# A nanobody against a bacterial HNH endonuclease: substitutions at the interface

## The surface and the starting design

The nanobody covers a patch of strand, loop and helix on its target, a bacterial HNH endonuclease, and much of that patch is aromatic or greasy. HNH endonucleases are enzymes that cut nucleic acids. The sequence used here may be one domain of a larger protein.

Target sequence: MPIRAENRYFYPIDWPQLSRTIRFKRAKGRCETCGRRHLARVRVLPDGRWIDLAVGDAWRDRRGRHSAWPDIIEVSRGKISVVVLACCHRDRDPVNNHISNLAAWCQWCNLDADRPSQRRRAGMTIKMRRSIGDLFSGPYRRW

Starting binder sequence: QVQLQESGGGLVQAGGSLRLSCAASGNIFSVRSRGWYRQAPGKEREFVAAIDSDGRIFYADSVKGRFTISRDNAKNTVYLQMNSLKPEDTAVYYCASPAGLYWGQGTQVTVSS

The predicted pose of the binder on its target:
């Protein structure tokens, strides 16, 4: 997982070990939203449906729920990709490293989580939230 | 590796019935789910019906109410019961794995008017 340079200050020194723990001990090598297995080869359709090429026996939607089978044209538009799990911040705030704010997400679920709120979160992270007196700030857990 | 083999095709008059079979051999755990597709001459291959490993069933709108898919896990075989056949159902019917990686050779179904 690439860490942007302006965010490196917020990551704890033990991040590589924390990341491995979240992805492989807590999440057991699966995306915590859709269930895709780390390093599995999957076919992914433009509409987000996917199937695991090695062990999959059903097409699944973006959330990992069973989905309708595609027609042959839809299958032909699919791409084969390797699933890569990253340890991600659920609220997109790299200061908050509490384990409840960390998620093991595949690249698709990580991208989906970024889309609607990234501008708002970036602004808040940089400026601290309003003057309501957040208890802590910094690169580690608040408590 | 997986091999899929269709059988049960043939010639039938409109209004008639046929039952297709799709037997799997090899690493059958990766193909417990199976789907049926068909291709008429000059047309693209289209989805017909599928059954997943949990027993969920899907049909194309054009065959709902006329076709029934089922599975016999002991024989590793999926069936397509085709009733009330129409000339428009004439095609080569293919059995396929869910990922589209394995296909049978196809079985011809011809419905005479």
């Amino acid at each position: 997982m690439p860490i942007r340079a302006e965010n490196r200050y917020f990551y704890p020194i033990d991040w590589p070990q924390l990341s491995r723990t979240i992805r492989f001990k807590r999440a057991k090598g699966r995306c915590e939203t859709c269930g895709r297995r780390h390093l599995a080869r999957v076919r992914v359709l433009p509409d987000g449906r996917w199937i695991d090429l090695a062990v999959g026996d059903a097409w699944r939607d973006r959330r990992g729920r069973h989905s309708a089978w595609p027609d042959i044209i839809e299958v032909s538009r699919g791409k084969i990709s390797v699933v890569v799990l990253a340890c991600c911040h659920r609220d997109r705030d790299p200061v908050n490293n509490h384990i409840s704010n960390l998620a093991a997400w595949c690249q698709w679920c990580n991208l989906d989580a970024d889309r609607p709120s990234q501008r708002r979160r970036a602004g808040m992270t940089i400026k601290m939230r309003r003057s309501i007196g957040d208890l802590f700030s910094g690169p580690y857990r608040r408590w | 590796q997986v091999q899929l083999q269709e059988s049960g095709g043939g010639l039938v008059q409109a209004g008639g019935s046929l039952r297709l079979s799709c037997a799997a051999s090899g690493n059958i755990f990766s193909v417990r789910s199976r789907g049926w597709y068909r291709q008429a001459p000059g047309k693209e291959r289209e989805f017909v019906a599928a059954i997943d490993s949990d027993g969920r069933i899907f049909y194309a709108d054009s065959v709902k109410g006329r076709f029934t898919i089922s599975r016999d896990n002991a024989k590793n075989t999926v069936y397509l019961q085709m009733n009330s056949l129409k000339p428009e159902d004439t095609a080569v019917y293919y059995c396929a794995s869910p990922a589209g990686l394995y296909w049978g050779q196809g079985t011809q179904v011809t419905v005479s008017s």

Binder residues are numbered sequentially along the chain shown, not by an antibody scheme. Structures and outcomes alike are computed, by comparing how a structure prediction model rates each interface, and not measured. Whether any of these designs really binds is unknown.

In the starting model, target Trp69 is the central feature. Binder residues Ser33, Phe47, Ala50, Phe58 and Pro98 all pack against it. Around it, the side chain of Ser33 hydrogen-bonds to the backbone of target Asp57, and the backbone of Pro98 hydrogen-bonds to target Trp59. Binder Asp54 and Arg56 both hydrogen-bond to target His66. On the framework side, Tyr37 hydrogen-bonds to the backbone of target Pro70, while Arg45 and Trp103 pack on target Ile72.

Each candidate below is built on the best design so far, called the parent. At the outset, the parent is the starting design.

## Gly35→Trp

Gly35 lies in CDR1 and makes only slight contact with target Trp69. The substitution replaces the smallest residue with the largest.

The Gly35→Trp variant's affinity probably sinks below that of the parent, which is kept. The model does not settle on a reliable placement for the new side chain, so no new contacts can be read. Size is the likely problem: an indole may not fit where glycine sits close to the target.

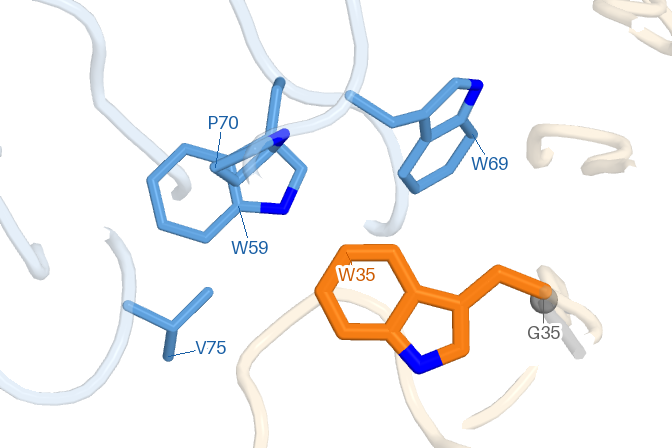
Close-up of Gly35→Trp, with the old side chain gray, the new one orange, and target residues Trp59, Trp69, Pro70 and Val75 blue. These views use one predicted model apiece and draw its polar contacts as dashes; the description keeps to bonds found in a majority of the models.

## Gly35→Gln

The same CDR1 glycine, with its slight contact to target Trp69, now becomes glutamine, which is smaller than tryptophan but polar and flexible.

The predicted outcome for binding is a decline, and the parent is unchanged. Again the interface is not modelled with confidence. Glutamine still adds bulk where there was none, which may be enough to disturb the fit.

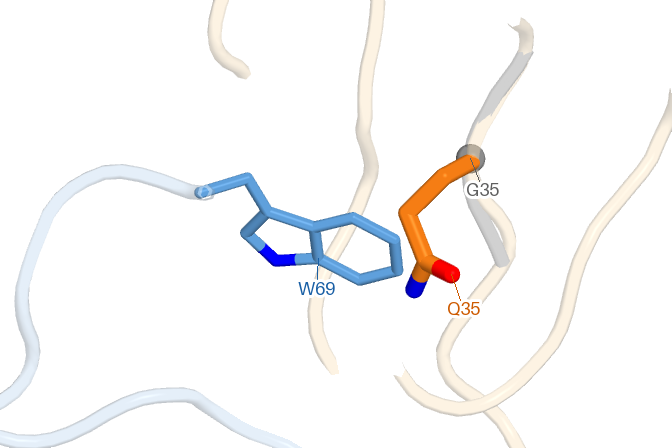
Close-up of Gly35→Gln, the variant laid onto the parent's pose, with target Trp69.

## Ile51→Met/Ser53→Gly

Two CDR2 residues change together. Ile51 grazes target Trp69, and Ser53 packs on target Asp57.

Given Ile51→Met/Ser53→Gly, the binder will likely bind the target no differently, and the pair is not carried forward. Met51 grazes Trp69 just as isoleucine did. Gly53 has no side chain to pack, but its backbone now hydrogen-bonds to the backbone of Asp57. That new bond may make up for the lost serine contact.

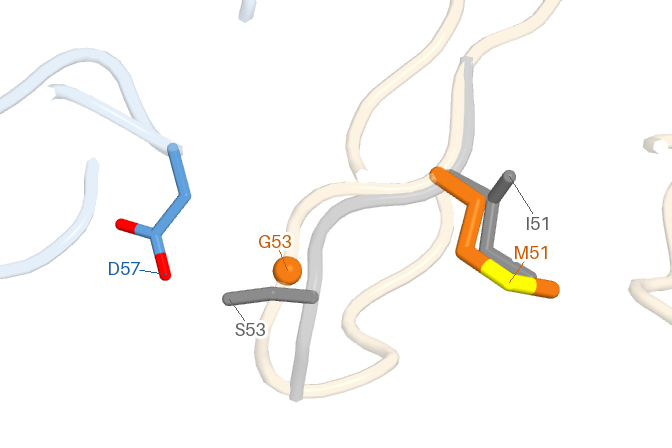
Close-up of Ser53→Gly and Ile51→Met, with target Asp57.

## Arg32→Lys/Ala50→Trp

Arg32, in CDR1, has no steady contact with the target. Ala50, in CDR2, packs directly on target Trp69. The first substitution keeps the positive charge; the second turns a small residue into a very large one.

This binder is predicted to hold the target more loosely, so the parent stays. Neither new residue has a trustworthy modelled position. Crowding by Trp50 against Trp69 is a plausible cause, since Arg32→Lys is the milder change, but the two are not separated here.

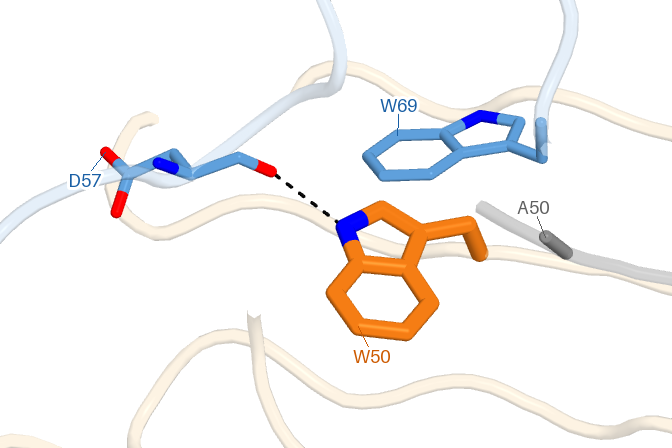
Close-up of Ala50→Trp, with target residues Asp57 and Trp69.

## Pro98→Ala/Ala99→Pro

This candidate swaps two neighbors in CDR3. Pro98 packs on target Ile51 and Trp69, and its backbone hydrogen-bonds to target Trp59. The backbone of Ala99 hydrogen-bonds to target Arg43.

The Pro98→Ala/Ala99→Pro variant's affinity probably falls below the parent's, and the swap is dropped. The model gives no dependable view of the altered loop. Alanine offers less surface than proline to the hydrophobic residues Ile51 and Trp69, which may contribute, though the share of each substitution is unknown.

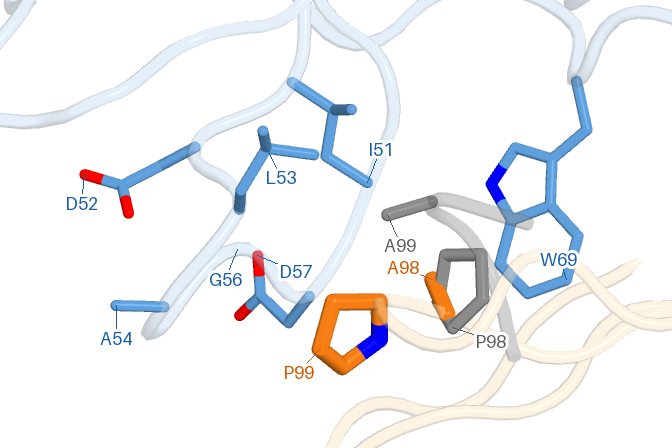
Close-up of Ala99→Pro and Pro98→Ala, with target residues Ile51, Asp52, Leu53, Ala54, Gly56, Asp57 and Trp69.

## Asp54→Thr

Asp54, in CDR2, both hydrogen-bonds to and packs on target His66. Threonine is similar in size but carries no charge.

The predicted outcome for binding is no change, and the parent remains as it was. Thr54 only skims His66, and the neighboring Arg56 loses its own hydrogen bond to that histidine. Elsewhere, binder Tyr37 gains packing on target Ile72. That hydrophobic contact may offset the polar losses, but the contacts alone do not prove it.

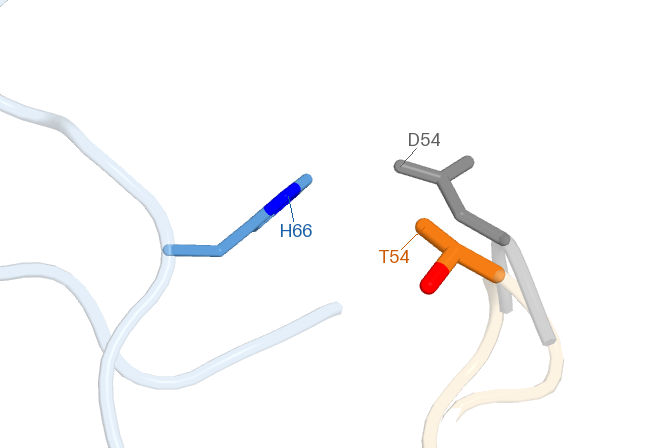
Close-up of Asp54→Thr, with target His66.

## Arg32→Asn/Asp52→Arg

Arg32, still without a steady target contact, becomes asparagine. In CDR2, Asp52, which packs on target Ala58, becomes arginine, so a negative charge is replaced by a longer, positive side chain.

With Arg32→Asn/Asp52→Arg, the binder will likely bind the target worse, and the parent is retained. No firm placement emerges for either residue. Reversing the charge at position 52 while adding length is the more drastic change and the likelier cause, though the pair does not isolate it.

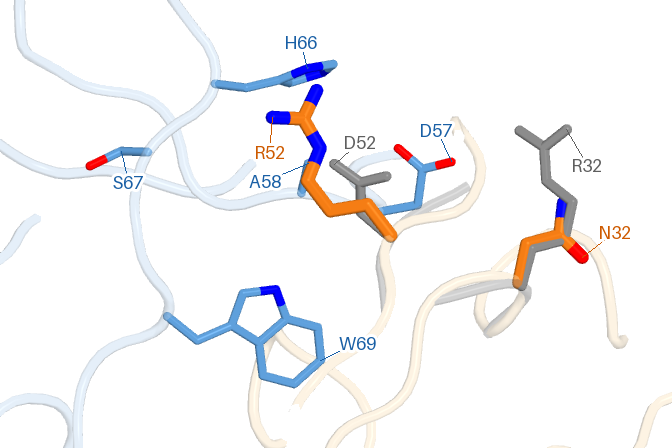
Close-up of Asp52→Arg and Arg32→Asn, the variant laid onto the parent's pose, with target residues Asp57, Ala58, His66, Ser67 and Trp69.

## Ser33→Arg/Ser53→Gly

Ser33, in CDR1, hydrogen-bonds through its side chain to the backbone of target Asp57 and packs on Asp57 and Trp69. Ser53, in CDR2, packs on Asp57 as well. Here the first becomes arginine and the second glycine.

The variant is expected to bind the target more loosely, and neither substitution is kept. The model cannot place the new residues reliably. Ser53→Gly was tolerated earlier alongside Ile51→Met, so suspicion falls on Ser33→Arg. Arginine's charge could suit Asp57, but its size may not suit so close a contact.

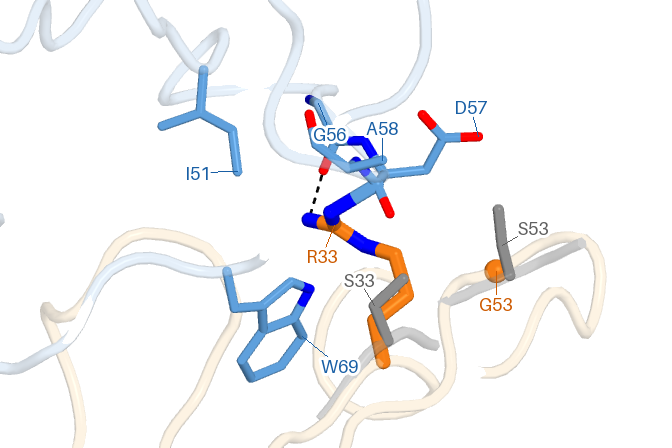
Close-up of Ser33→Arg and Ser53→Gly, with target residues Ile51, Gly56, Asp57, Ala58 and Trp69.

## Asp52→Glu

Position 52 changes again, this time alone. Asp52 packs on target Ala58; glutamate keeps the negative charge and is one carbon longer.

The Asp52→Glu variant's affinity probably rises well above that of the parent, and this design becomes the new parent. Glu52 still packs on Ala58 and now also hydrogen-bonds to target His66 and Trp69. The extra length probably lets the acid reach these partners.

Other contacts shift too. Binder Tyr37 gains packing on target Ile72, and the backbone of Phe47 gains a hydrogen bond to target Asp71. In exchange, Arg56 loses its hydrogen bond to His66, Pro98 its packing on Ile51, and Ala99 its backbone hydrogen bond to Arg43.

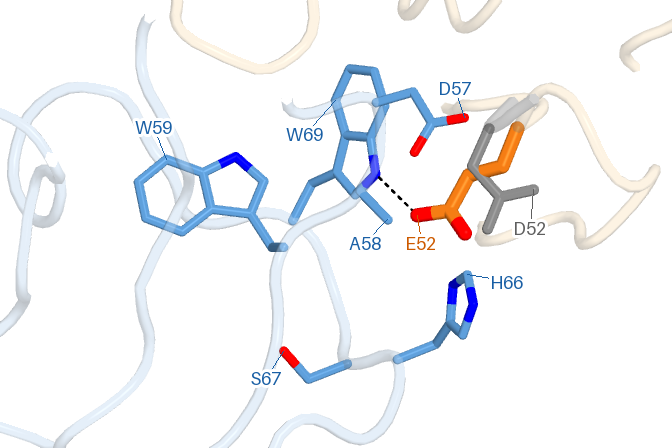
Close-up of Asp52→Glu, with target residues Asp57, Ala58, Trp59, His66, Ser67 and Trp69.

## Pro98→Leu

In the new parent, Pro98 packs on target Asp57 and Trp69 and keeps its backbone hydrogen bond to Trp59. Leucine is also hydrophobic, but larger and more flexible.

The predicted outcome for binding is a large decline, so Pro98 stays. Locally, Leu98 looks busier: it packs on Ile51, Asp57, Ala58, Trp59 and Trp69 and retains the backbone bond. Arg56 also regains its hydrogen bond to His66. The losses lie at the framework, where Tyr37 no longer packs on Trp69 or Ile72 and Phe47 loses its backbone bond to Asp71. The bulkier leucine may gain its contacts at the expense of that edge.

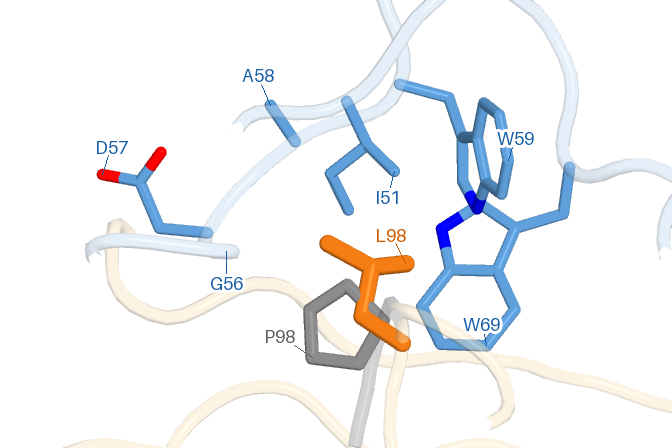
Close-up of Pro98→Leu, with target residues Ile51, Gly56, Asp57, Ala58, Trp59 and Trp69.

## Gly35→Ile

Gly35 is revisited in the new parent, where it still only brushes target Trp69. Isoleucine is hydrophobic and branched, and smaller than tryptophan.

Given Gly35→Ile, the binder will likely bind the target much worse; glycine is kept. No confident arrangement is modelled. A greasy side chain might be expected to suit Trp69, so bulk, not polarity, is the likelier obstacle.

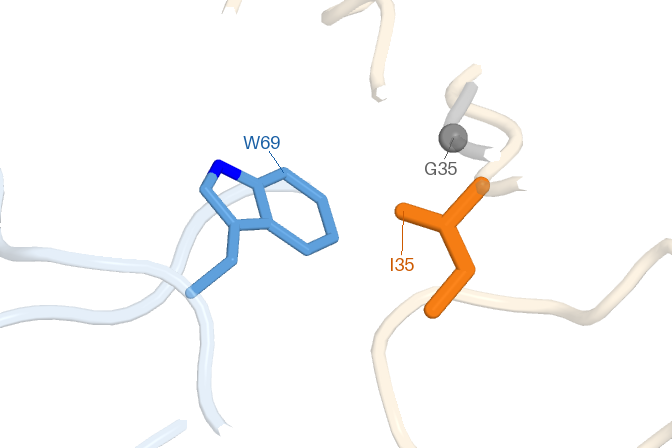
Close-up of Gly35→Ile, with target Trp69.

## Pro98→Met

Pro98, packed on target Asp57 and Trp69 and bonded through its backbone to Trp59, now becomes methionine, a long, flexible hydrophobic residue.

The binder is predicted to hold the target far more loosely, and the parent does not change. The model leaves the position of Met98 uncertain. Hydrophobic character alone is evidently not enough here; proline's compact, rigid shape may matter more.

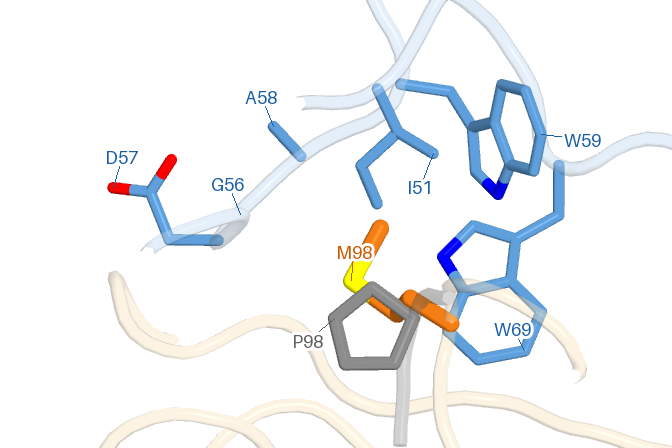
Close-up of Pro98→Met, with target residues Ile51, Gly56, Asp57, Ala58, Trp59 and Trp69.

## Ala50→Phe/Pro98→Met

This candidate repeats Pro98→Met and adds Ala50→Phe. Ala50 packs on target Trp69 from CDR2, and Pro98 approaches the same tryptophan from CDR3.

The double variant's affinity probably drops far below the parent's, and neither substitution is adopted. Once more, no reliable pose is available. Pro98→Met already predicts poorly by itself, so this result shows only that Phe50 does not rescue it.

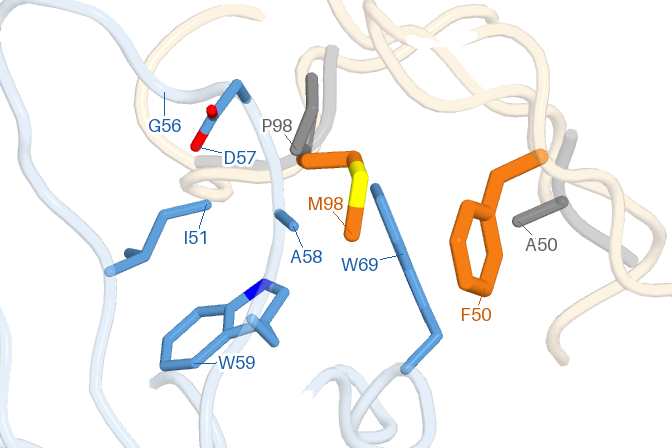
Close-up of Pro98→Met and Ala50→Phe, with target residues Ile51, Gly56, Asp57, Ala58, Trp59 and Trp69.

## Arg56→Tyr

Arg56, in CDR2, packs on target His66 but no longer hydrogen-bonds to it in the current parent. Tyrosine replaces the charge with an aromatic ring.

The predicted outcome for binding is no change, and arginine remains in the parent. Tyr56 also packs on His66. Binder Asp54 gains a hydrogen bond to that histidine, while Tyr37 loses its packing on Ile72. With the main contact preserved and the other shifts running both ways, a level result is reasonable.

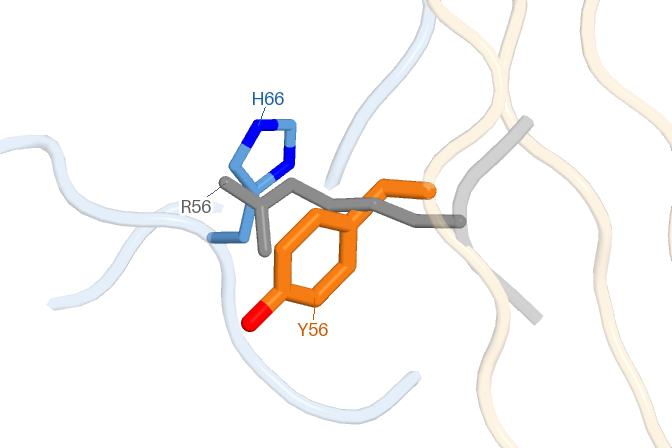
Close-up of Arg56→Tyr, with target His66.

## Ala99→Thr

Ala99, in CDR3, makes only marginal contact with target Ile51 and Leu53. Threonine is slightly larger and adds a hydroxyl group.

With Ala99→Thr, the binder will likely bind the target better, and the substitution is carried forward into a new parent. Thr99 packs properly on both Ile51 and Leu53. The modest increase in size probably fills space that alanine left open.

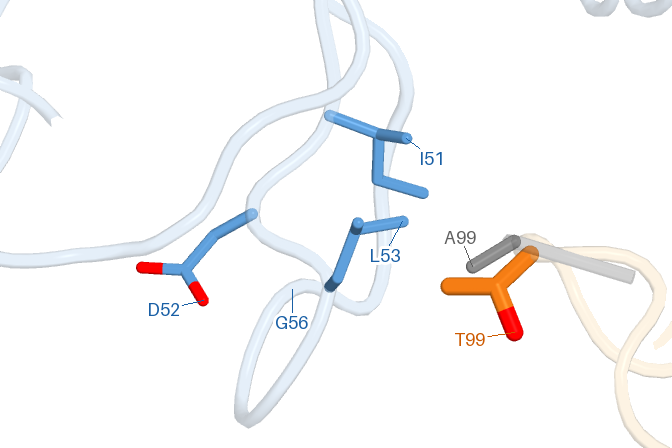
Close-up of Ala99→Thr, with target residues Ile51, Asp52, Leu53 and Gly56.

## Arg56→Ile/Gly100→Phe

Arg56 packs on target His66, and Gly100, in CDR3, has no steady target contact. The first becomes a branched hydrophobic residue, the second a large aromatic one.

This binder is predicted to hold the target more tightly, and both substitutions enter the new parent. Ile56 keeps the packing on His66. Phe100 packs on target Trp59, Pro70, Ile72 and Val75, a largely hydrophobic group that should suit an aromatic ring. Phe100 brings the more visible new contacts, but the two substitutions are never tested apart.

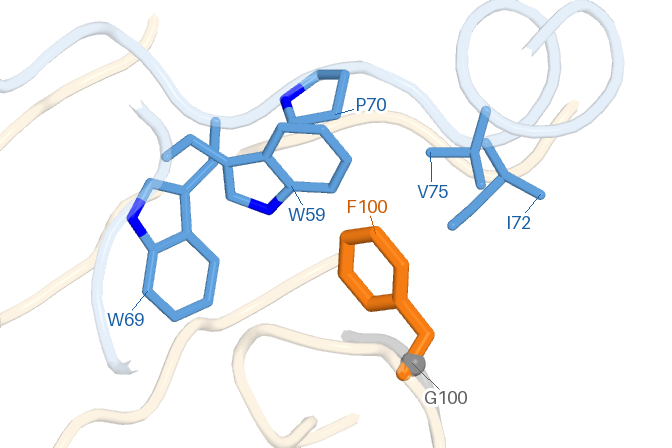
Close-up of Gly100→Phe, with target residues Trp59, Trp69, Pro70, Ile72 and Val75.

## Ile28→Thr

Ile28, in CDR1, has no steady contact with the target. Threonine keeps the branched shape but is more polar.

The Ile28→Thr variant's affinity probably stays level with that of the parent, which is left as it is. Thr28 makes no steady contact either, so the distance from the target probably explains the indifference.

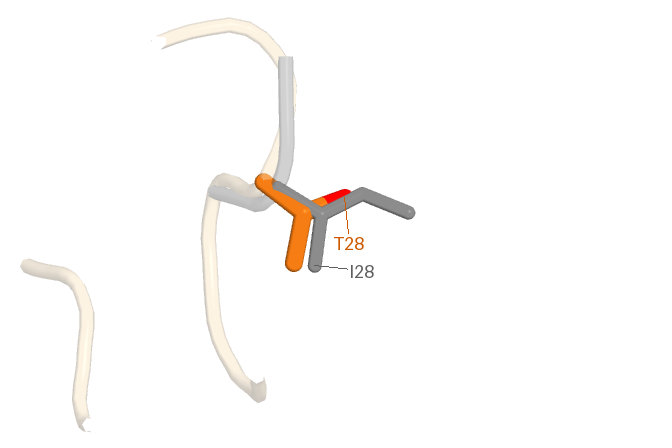
Close-up of Ile28→Thr, where no target residue is close enough to be drawn.

## Gly35→Val/Ser53→Thr

Gly35 brushes target Trp69, and Ser53 in the current parent hydrogen-bonds to target Asp57. Valine and threonine each add a little bulk.

The predicted outcome for binding is a large decline, and the parent stands. Val35 does pack on Trp69, and Thr53 packs on Asp57 but without the hydrogen bond. Meanwhile, Phe47 loses its backbone bond to Asp71, and Phe58 loses its packing on target Ser67 and Ala68. The added bulk may push neighboring parts of the interface out of place, though the pair does not show which residue is responsible.

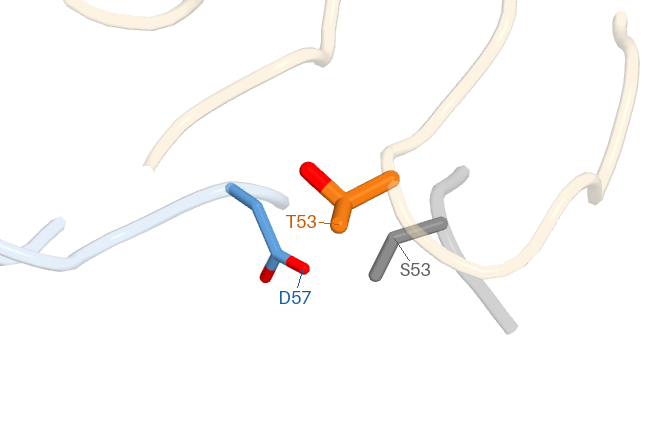
Close-up of Ser53→Thr, with target Asp57.

## The best design

The best design overall is the parent that carries Asp52→Glu, Ala99→Thr, Arg56→Ile and Gly100→Phe. It is predicted to bind far better than the starting design, and its interface is modelled with confidence.

Final binder sequence: QVQLQESGGGLVQAGGSLRLSCAASGNIFSVRSRGWYRQAPGKEREFVAAIESDGIIFYADSVKGRFTISRDNAKNTVYLQMNSLKPEDTAVYYCASPTFLYWGQGTQVTVSS

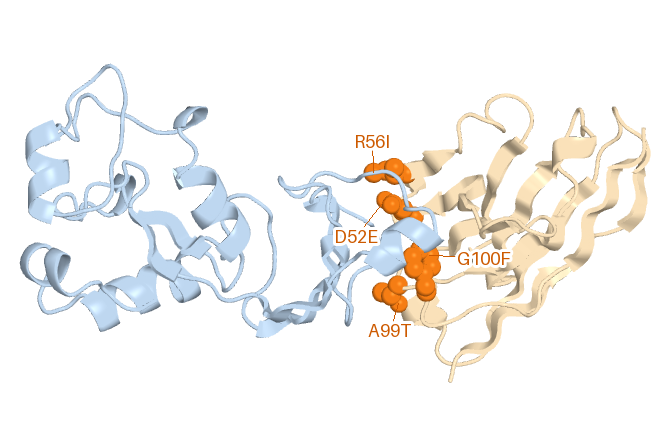
The whole final complex, with the target pale blue, the binder pale orange, and the side chains that differ from the start shown as orange spheres.

## What this target wants from a binder

The predictions favor a close fit around target Trp69. Position 35 appears to need glycine: tryptophan, glutamine and isoleucine each predict worse alone, and valine does so alongside Ser53→Thr. Position 98 favors proline, since leucine and methionine both predict much worse alone. Alanine at 50 and serine at 33 look worth keeping, but their replacements were tried only in combinations.

Near target His66, the clearest preference is for glutamate at position 52, which is long enough to hydrogen-bond to both His66 and Trp69. Arginine there fared poorly, though in a pair. Positions 54 and 56 are more forgiving: threonine at 54 and tyrosine at 56 each left the prediction level, and isoleucine at 56 belongs to a pair that improved it.

At the CDR3 tip, threonine at 99 is favored for packing on target Ile51 and Leu53. A large aromatic residue at 100 looks promising against Trp59, Pro70, Ile72 and Val75, with the caution that it arrived together with Ile56. Position 53 accepts glycine in one pair, while threonine there remains unresolved. Position 28 seems free to vary.

The framework residues Tyr37, Arg45, Phe47 and Trp103 also line the interface, but none was substituted, so their needs are inferred only from their contacts. What the predictions most advise against is bulk beside Trp69. More local contacts do not guarantee a better design, as Pro98→Leu shows; a substitution is better judged by what it does to the whole interface.